Mutating an antibody Fv against a Domibacillus DUF1871 protein

The target is a DUF1871 domain-containing protein from Domibacillus.

Target sequence: MNETAQLNFALADVLQAFDPYKAGEGFYETEMADAIFAVHQQEDAVQLAAEIRRIYEHSFDEPMPGGNPIKLAETLLVIKNNSSCSL

Starting Fv, with VH and VL each numbered sequentially: VH: QVQLVQSGAEVKKPGASVKVSCKASGYTFTDYVIHWVRQAPGQGLEWMGYILPDSGETKYNEKFKGKATMTSDTSASTAYMELSSLRSDDTAVYYCARRDLLSDRFLGYWGQGTTVTVSS VL: DIVMTQSPSTLSASVGDRVTITCKASQSVGKRLAWYQQKPGKAPKLLISDASSLQSGVPSRFSGSGSGTEFTLTISSLQPDDFATYFCQQRTNGTSTFGQGTKLEIK

In silico complex, binder last:
């Protein structure tokens, strides 16, 4: 498994636990894929959280419970940033 | 078990207001939007709008802006819809509803309905 | 606003019949369509979500199909409990509209 695939797997692991609409396991496959793409495009946690919120709200057509997922976005960016270089 | 229990029937005169309640149980009230749907006598269903109790965020069908006001009380797990300046054509059954557990947008849980009658 | 038009408005049928109810949207709604059953004096009951996904506890004789602008609800073998009014609902871009309803009557 190459480094990009390992990173995406780690991001998916975190996103799999994110269930803002209480819809259950497996419900968010498309949203998770789009969120992973957004992680690769964003470097700012606030902007990433807003993009993740837009992705999930598009599917549910309801405001996301809990608001902008800032803590999730911070976690995802830490994972991405750690994958690029170790000290 | 998810339940939505609504307040009882109301009879009002034109120009009055009414506040319908919807008490939720069996789930975390702040996790789900509450929708309001009306049904005039012998008519179909009309979506009125929703409220997310977590933030108080609302969305209204344009037809009901200025007529309906949706609020919630998270400490009582209760959503409210107030109808103002009542007219005889506001006579209807009003339902609260919540998204189904496994659906992304469609309403699987409904209150029993509240009949509002506006008569002169 | 997306207008949902159901046909027929009233349908007479016998127990055991196969019945089909159609819902047409004035513009594409993808698969964002649900079907509800309502009996007099009762709240609507969700039967099918996302055009074809049968809800838990709904008999397998019910099925839905379609996408875009044209959708069908089919009852493969009508039972006495199925005489009711049926509504389609679209929900796209934060707005929602219901069809005007189809009343399914005995005979």
């Amino acid at each position: 498994m190459n480094e990009t695939a390992q990173l995406n797997f780690a991001l998916a692991d975190v996103l799999q636990a994110f269930d803002p609409y209480k819809a259950g396991e497996g419900f968010y496959e498309t949203e998770m894929a789009d969120a992973i793409f957004a992680v690769h495009q964003q470097e700012d946690a606030v902007q990433l959280a807003a993009e993740i919120r837009r992705i999930y709200e598009h599917s549910f057509d309801e405001p996301m419970p809990g608001g902008n997922p800032i803590k999730l976005a911070e976690t995802l960016l830490v994972i991405k940033n750690n994958s690029s270089c170790s000290l | 078990q998810v339940q939505l229990v609504q307040s009882g029937a109301e009879v009002k005169k034109p120009g009055a207001s009414v506040k319908v309640s919807c008490k939720a149980s069996g789930y975390t009230f702040t996790d789900y939007v509450i929708h309001w749907v009306r049904q005039a006598p012998g008519q179909g269903l009309e979506w009125m709008g929703y409220i997310l109790p977590d933030s108080g965020e609302t969305k209204y069908n344009e037809k009901f802006k200025g007529k309906a006001t949706m609020t919630s009380d998270t400490s009582a797990s209760t959503a409210y819809m107030e109808l103002s300046s009542l007219r005889s054509d506001d006579t209807a059954v009003y339902y609260c509803a919540r998204r189904d557990l496994l659906s992304d947008r469609f309403l699987g849980y409904w209150g029993q309905g509240t009949t509002v009658t506006v008569s002169s | 606003d997306i207008v949902m038009t159901q046909s027929p408005s009233t349908l007479s049928a016998s127990v055991g019949d196969r019945v089909t109810i159609t819902c047409k949207a004035s513009q594409s709604v993808g698969k964002r369509l649900a079907w509800y059953q309502q009996k007099p004096g009762k709240a609507p009951k969700l039967l099918i979500s996302d055009a074809s996904s049968l809800q838990s506890g709904v008999p397998s004789r019910f099925s839905g199909s379609g996408s875009g602008t044209e959708f069908t609800l089919t009852i493969s073998s009508l039972q006495p409990d199925d005489f009711a009014t049926y509504f389609c609902q679209q929900r796209t871009n934060g707005t929602s509209t219901f069809g005007q309803g189809t009343k399914l009557e005995i005979k």

All structures and effects on binding here are computed, so they are plausible estimates rather than measurements.

Step 1 makes VH L102S and VH D104L. L102 only grazes target F27, while D104 lies against target F27 and F60. Does this variant retain less affinity than the starting Fv?

Prediction: No, it holds more, and it becomes the working design. S102 and L104 have the same neighbours as before. A hydrogen bond to the target's H58 backbone passes from VH R105 to VL R32, and VH Y32 stops packing against target K22. Leucine probably suits the phenylalanines better than a charged aspartate, though neither mutation is tested alone.

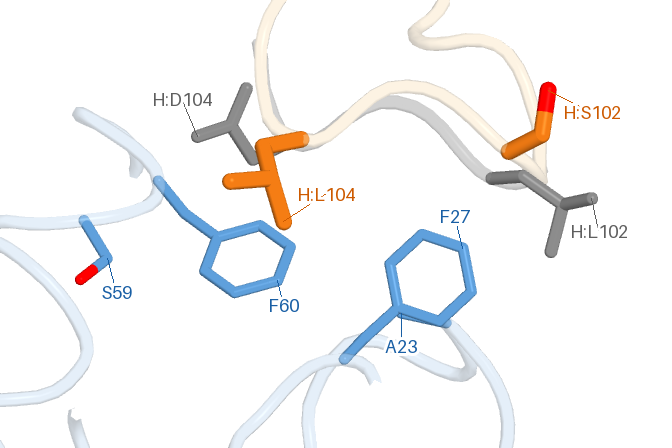
VH D104L and L102S with target A23, F27, S59 and F60, showing old side chains in gray, new ones in orange and target residues in blue. Here and below, any dashes link polar atoms that lie close in one sampled model; the text goes by what most predictions agree on, which may be fewer bonds.

Step 2 makes VL R91Q and VL G94P. R91 forms a salt bridge with target E62, touches target D61 and bonds to its backbone, while G94's own backbone hydrogen-bonds to D61. Would the pair be a gain or a loss for binding?

Prediction: A loss, so the working design stands. The variant cannot be placed reliably on the target. Losing arginine's charge or stiffening the loop with proline might be responsible.

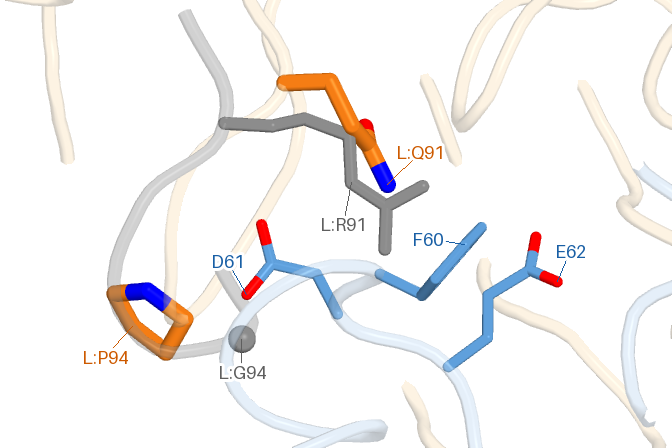
VL R91Q and G94P with target F60, D61 and E62.

Step 3 makes VH D31K and VH L101F. D31 rests against target K22, and L101 brushes target K22, A23 and F27. Is this variant predicted to be the better binder?

Prediction: No, it is predicted worse and is dropped. Its binding geometry is uncertain, but lysine might repel K22, and phenylalanine might be too bulky.

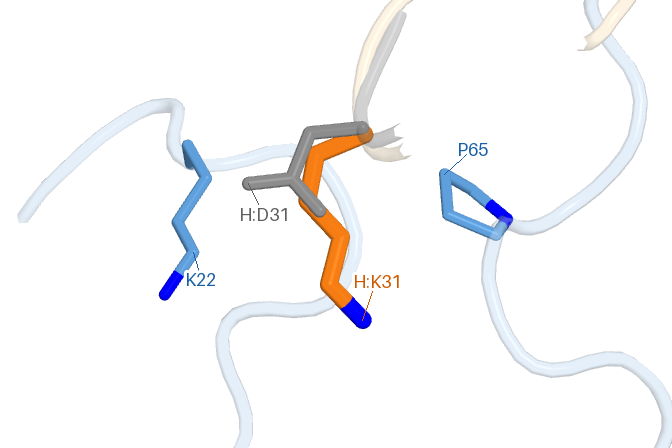
VH D31K with target K22 and P65.

Step 4 makes VH V33H and VL T92N. V33 sits against target E62 and P63, while T92 hardly reaches target D61. What's the verdict on these mutations?

Prediction: Strongly unfavourable, with much weaker binding, and neither is kept. No dependable complex emerges. Histidine may crowd a spot that fits the compact valine, although T92N could contribute.

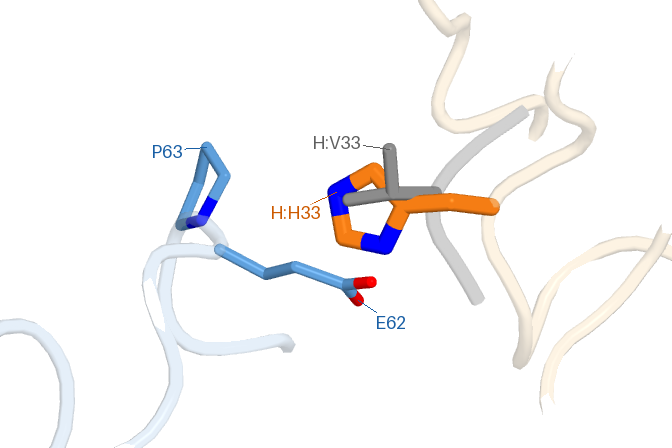
VH V33H with target E62 and P63.

Step 5 makes VH L52D, D54E and L104S. L52 lies against target P63 and P65, D54 hydrogen-bonds to the target's G66 backbone, and L104 contacts target F27 and F60. Does this variant retain less affinity than the working design?

Prediction: Yes, it retains less and is set aside. Its placement is too uncertain to show contacts. Replacing both leucines with small polar residues plausibly sacrifices nonpolar packing against the prolines and phenylalanines.

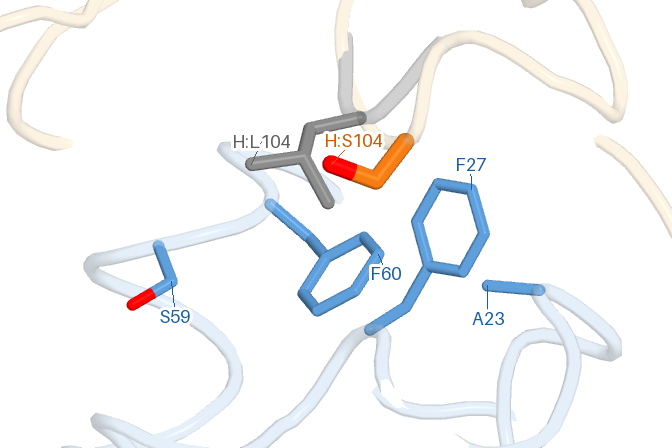
VH L104S with target A23, F27, S59 and F60.

Step 6 makes VH L101A alone, shortening a leucine that only skims target K22, A23 and F27. Would that be a gain or a loss for binding?

Prediction: A gain, and A101 joins the working design. Alanine still brushes K22 and A23 but no longer reaches F27, and VH Y32 settles back against K22. The smaller side chain may give its neighbours room, which would also fit the loss in the step containing L101F.

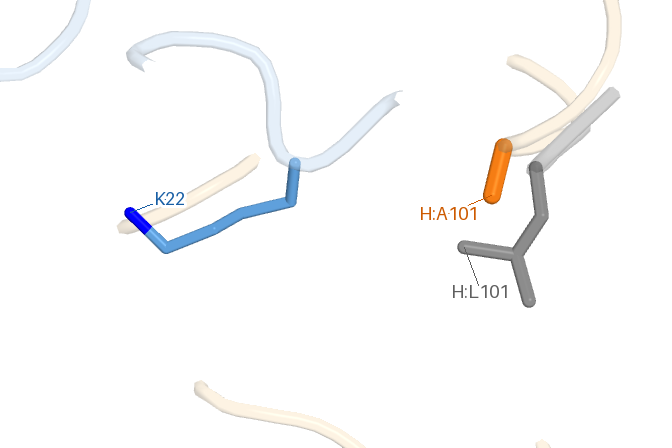
VH L101A with target K22.

Step 7 makes VH Y32M and VL R32H. The tyrosine touches target K22 and hydrogen-bonds to its backbone, while the arginine bonds to the side chain and backbone of target H58. Is this variant predicted to be the better binder?

Prediction: No, it is predicted comparable, so the working design stays. VH M32 still lies against K22, but VL H32 has no lasting contact. VH R105 picks up the H58 backbone bond and touches target D61, and VL R91 adds packing against target E62. These shifts may offset the lost bonds.

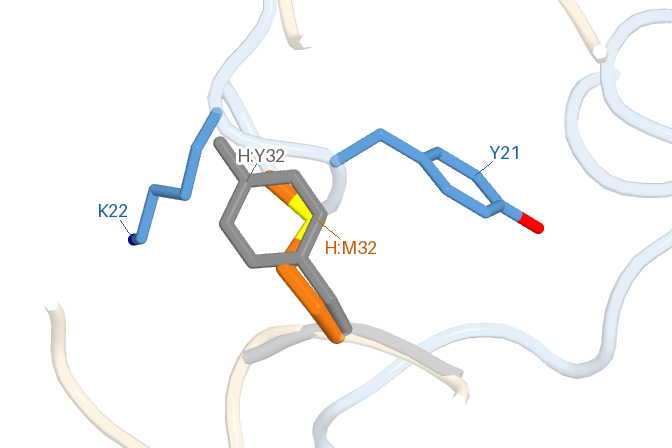
VH Y32M with target Y21 and K22.

Step 8 makes VH D54I and VH S102I. D54 bonds to the backbone of target G66, and S102 just grazes target F27. What's the verdict on the two isoleucines?

Prediction: Unfavourable, with far weaker binding, and both are discarded. I54 rests against target P65 and I102 against F27, but the G66 bond is gone, as is VH Y32's packing against target K22. Added nonpolar contact apparently fails to repay those losses, though the blame cannot be divided between the mutations.

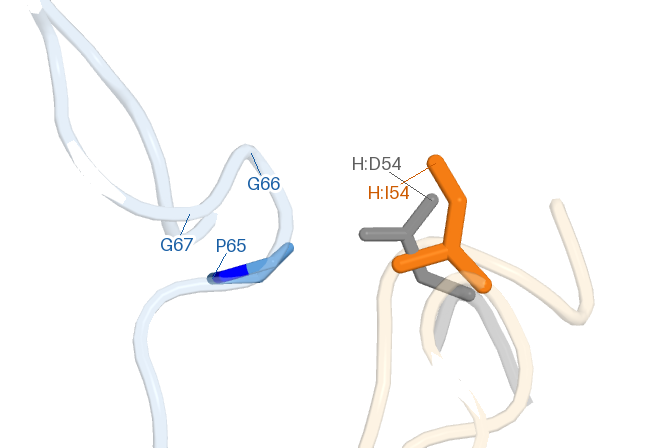
VH D54I with target P65, G66 and G67.

Step 9 makes VL G94V alone, at the glycine whose backbone bonds to target D61. Does this variant retain less affinity than the working design?

Prediction: Yes, it retains less, so glycine stays. V94 makes no stable contact. VL R91's packing moves from D61 to target E62, and VH K59 gains a salt bridge with D61. Glycine allows backbone angles that other residues resist, and the loop probably needs that freedom to present its backbone to D61.

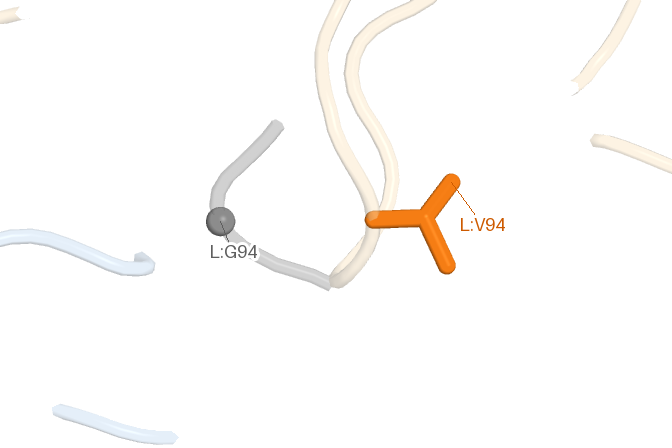
VL G94V, with the old binder laid onto the new pose and no target residue near enough to draw.

Step 10 makes VH R99F and VL N93S. R99 forms a salt bridge with target E62, bonds to the target's Y21 backbone and lies against target F60. N93's backbone bonds to target D61. Would the pair be a gain or a loss for binding?

Prediction: A large loss, and it is not carried forward. F99 touches Y21, F60 and E62, S93 scarcely reaches D61, and VH A101 gains packing against target A23. The likely cost is the missing salt bridge and hydrogen bonds, which a phenyl ring cannot supply.

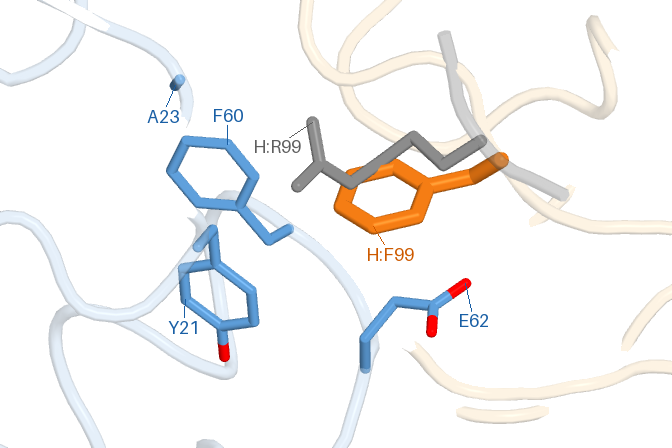
VH R99F with target Y21, A23, F60 and E62.

Step 11 makes VH L52D, D54E and A101L. L52 contacts target P63 and P65, D54 bonds to the target's G66 backbone, and A101 lightly touches target K22 and A23. Is this variant predicted to be the better binder?

Prediction: No, it is predicted far worse and is dropped. No trustworthy arrangement shows why. A101L undoes an earlier gain, and the other two mutations have now appeared together in two losses, hinting that they suit this proline and glycine loop poorly.

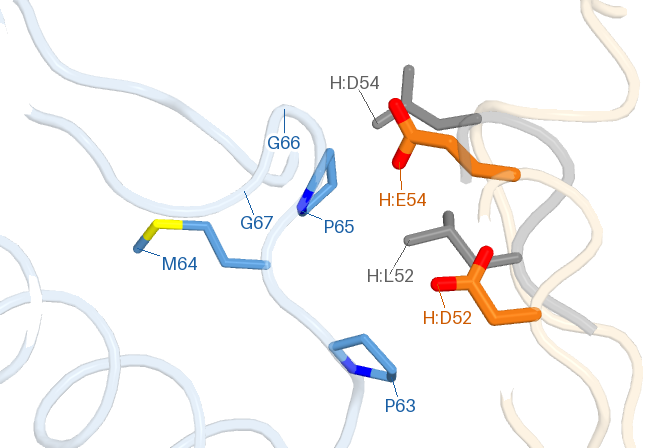
VH D54E and L52D with target P63, M64, P65, G66 and G67.

Step 12 makes VH R105D and VL G94N. R105 bonds to the backbone of target S59 and leans on target F60, while G94's backbone bonds to target D61. What's the verdict on this combination?

Prediction: Unfavourable, with much weaker binding, so the working design is unchanged. D105 puts a negative charge close to the acidic D61, and N94 finds no consistent partner. Charge repulsion probably compounds the cost of replacing the glycine.

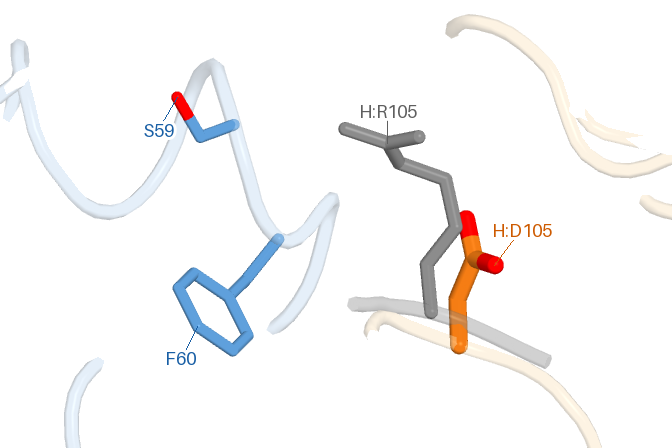
VH R105D with target S59 and F60.

Step 13 makes VH R99F by itself, replacing the arginine that engages target E62, F60 and the Y21 backbone. Does this variant retain less affinity than the working design?

Prediction: Yes, it retains less, and R99 stays. F99 lies against Y21 and E62 without the salt bridge or hydrogen bond. VH A101, VH R105 and VL R91 gain packing against target A23, D61 and E62 respectively, but this apparently cannot replace arginine's polar contacts. The loss is smaller than in step 10, suggesting that VL N93S adds a cost there.

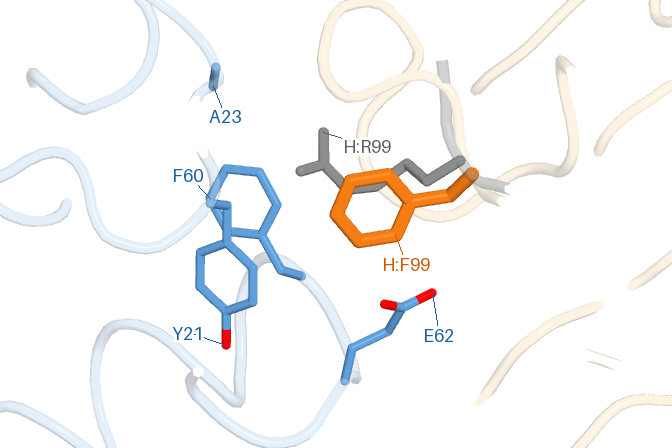
VH R99F alone, with target Y21, A23, F60 and E62.

Step 14 makes VH D31Y and VL G94R. D31 touches target K22, and G94 offers its backbone to target D61. Would these mutations be a gain or a loss for binding?

Prediction: A large loss, and neither is kept. Y31 still rests against K22, while R94 holds no steady contact. Losing the D61 bond fits the other glycine replacements, but the contacts do not explain the size of the drop.

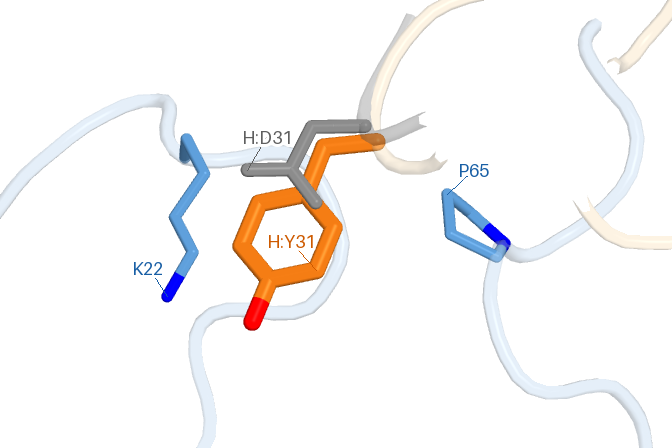
VH D31Y with target K22 and P65.

Step 15 makes VH L104Y, VH R105N and VL R91H. L104 and R105 lie against target F60, and R105 bonds to the target's S59 backbone. R91 touches target D61, bonds to its backbone and forms a salt bridge with target E62. Is this variant predicted to be the better binder?

Prediction: Yes, it is predicted far better and becomes the working design. Y104 spreads across target F27, E31, S59 and F60 and hydrogen-bonds to E31. N105 touches F60 and bonds to its backbone, while H91 keeps only the packing against D61. VL R32's bond to the target backbone moves from H58 to S59. Tyrosine plausibly suits an aromatic patch with an acidic edge, but no single mutation can claim the gain.

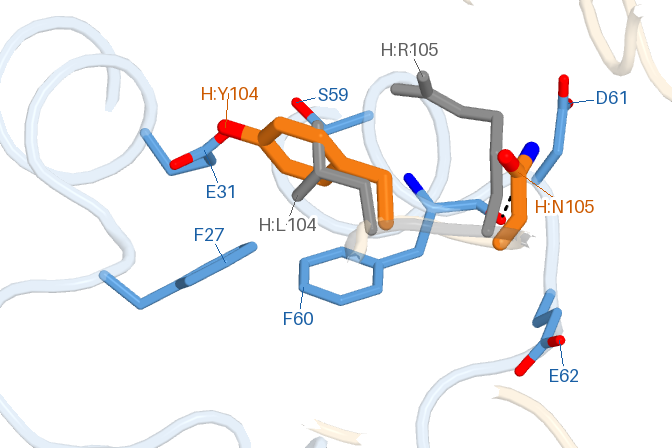
VH L104Y and R105N with target F27, E31, S59, F60, D61 and E62.

This last variant is the best overall, with a confidently modelled interface and far better predicted binding than the start. It carries VH L101A, L102S, D104Y and R105N, plus VL R91H.

Final design: VH: QVQLVQSGAEVKKPGASVKVSCKASGYTFTDYVIHWVRQAPGQGLEWMGYILPDSGETKYNEKFKGKATMTSDTSASTAYMELSSLRSDDTAVYYCARRDASSYNFLGYWGQGTTVTVSS VL: DIVMTQSPSTLSASVGDRVTITCKASQSVGKRLAWYQQKPGKAPKLLISDASSLQSGVPSRFSGSGSGTEFTLTISSLQPDDFATYFCQQHTNGTSTFGQGTKLEIK

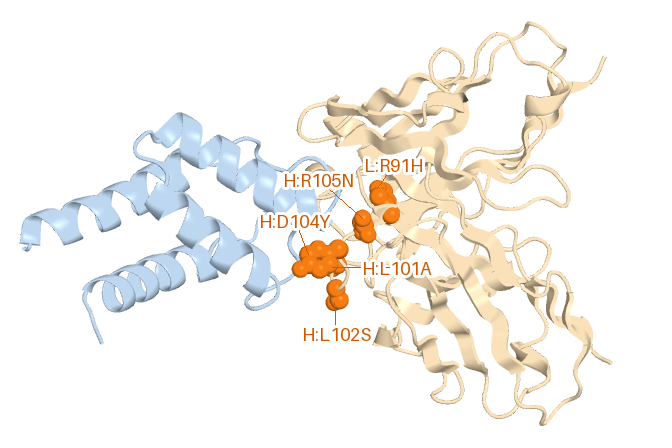
The whole final complex, with the target pale blue, the binder pale orange and side chains that differ from the start as orange spheres.

What does this target want from a binder? The predictions favour polar partners for its acidic D61 and E62. Arginine at VH 99 and histidine at VH 35 hold E62, while the backbones of VL N93 and G94 meet D61, with glycine preferred at 94. VL 91 can give up its arginine for histidine, at least alongside VH Y104 and N105.

Around target F27 and F60, they favour a large, mostly nonpolar side chain at VH 104. The best combination has tyrosine there reaching target E31, a neutral hydrogen-bonding residue at VH 105 and a small one at VH 101. VH V33, Y50 and L52 cover target P63, with L52 extending to P65. VH D54 bonds to the target's G66 backbone and VH E57 pairs with target R53, though H35, Y50 and E57 are never varied.

The predictions argue most directly against phenylalanine at VH 99, leucine at VH 101 and valine at VL 94. Combined mutations also caution against other replacements at VL 94, bulk at VH 33, changing VH L52 or D54, and placing like charges beside target D61 or K22.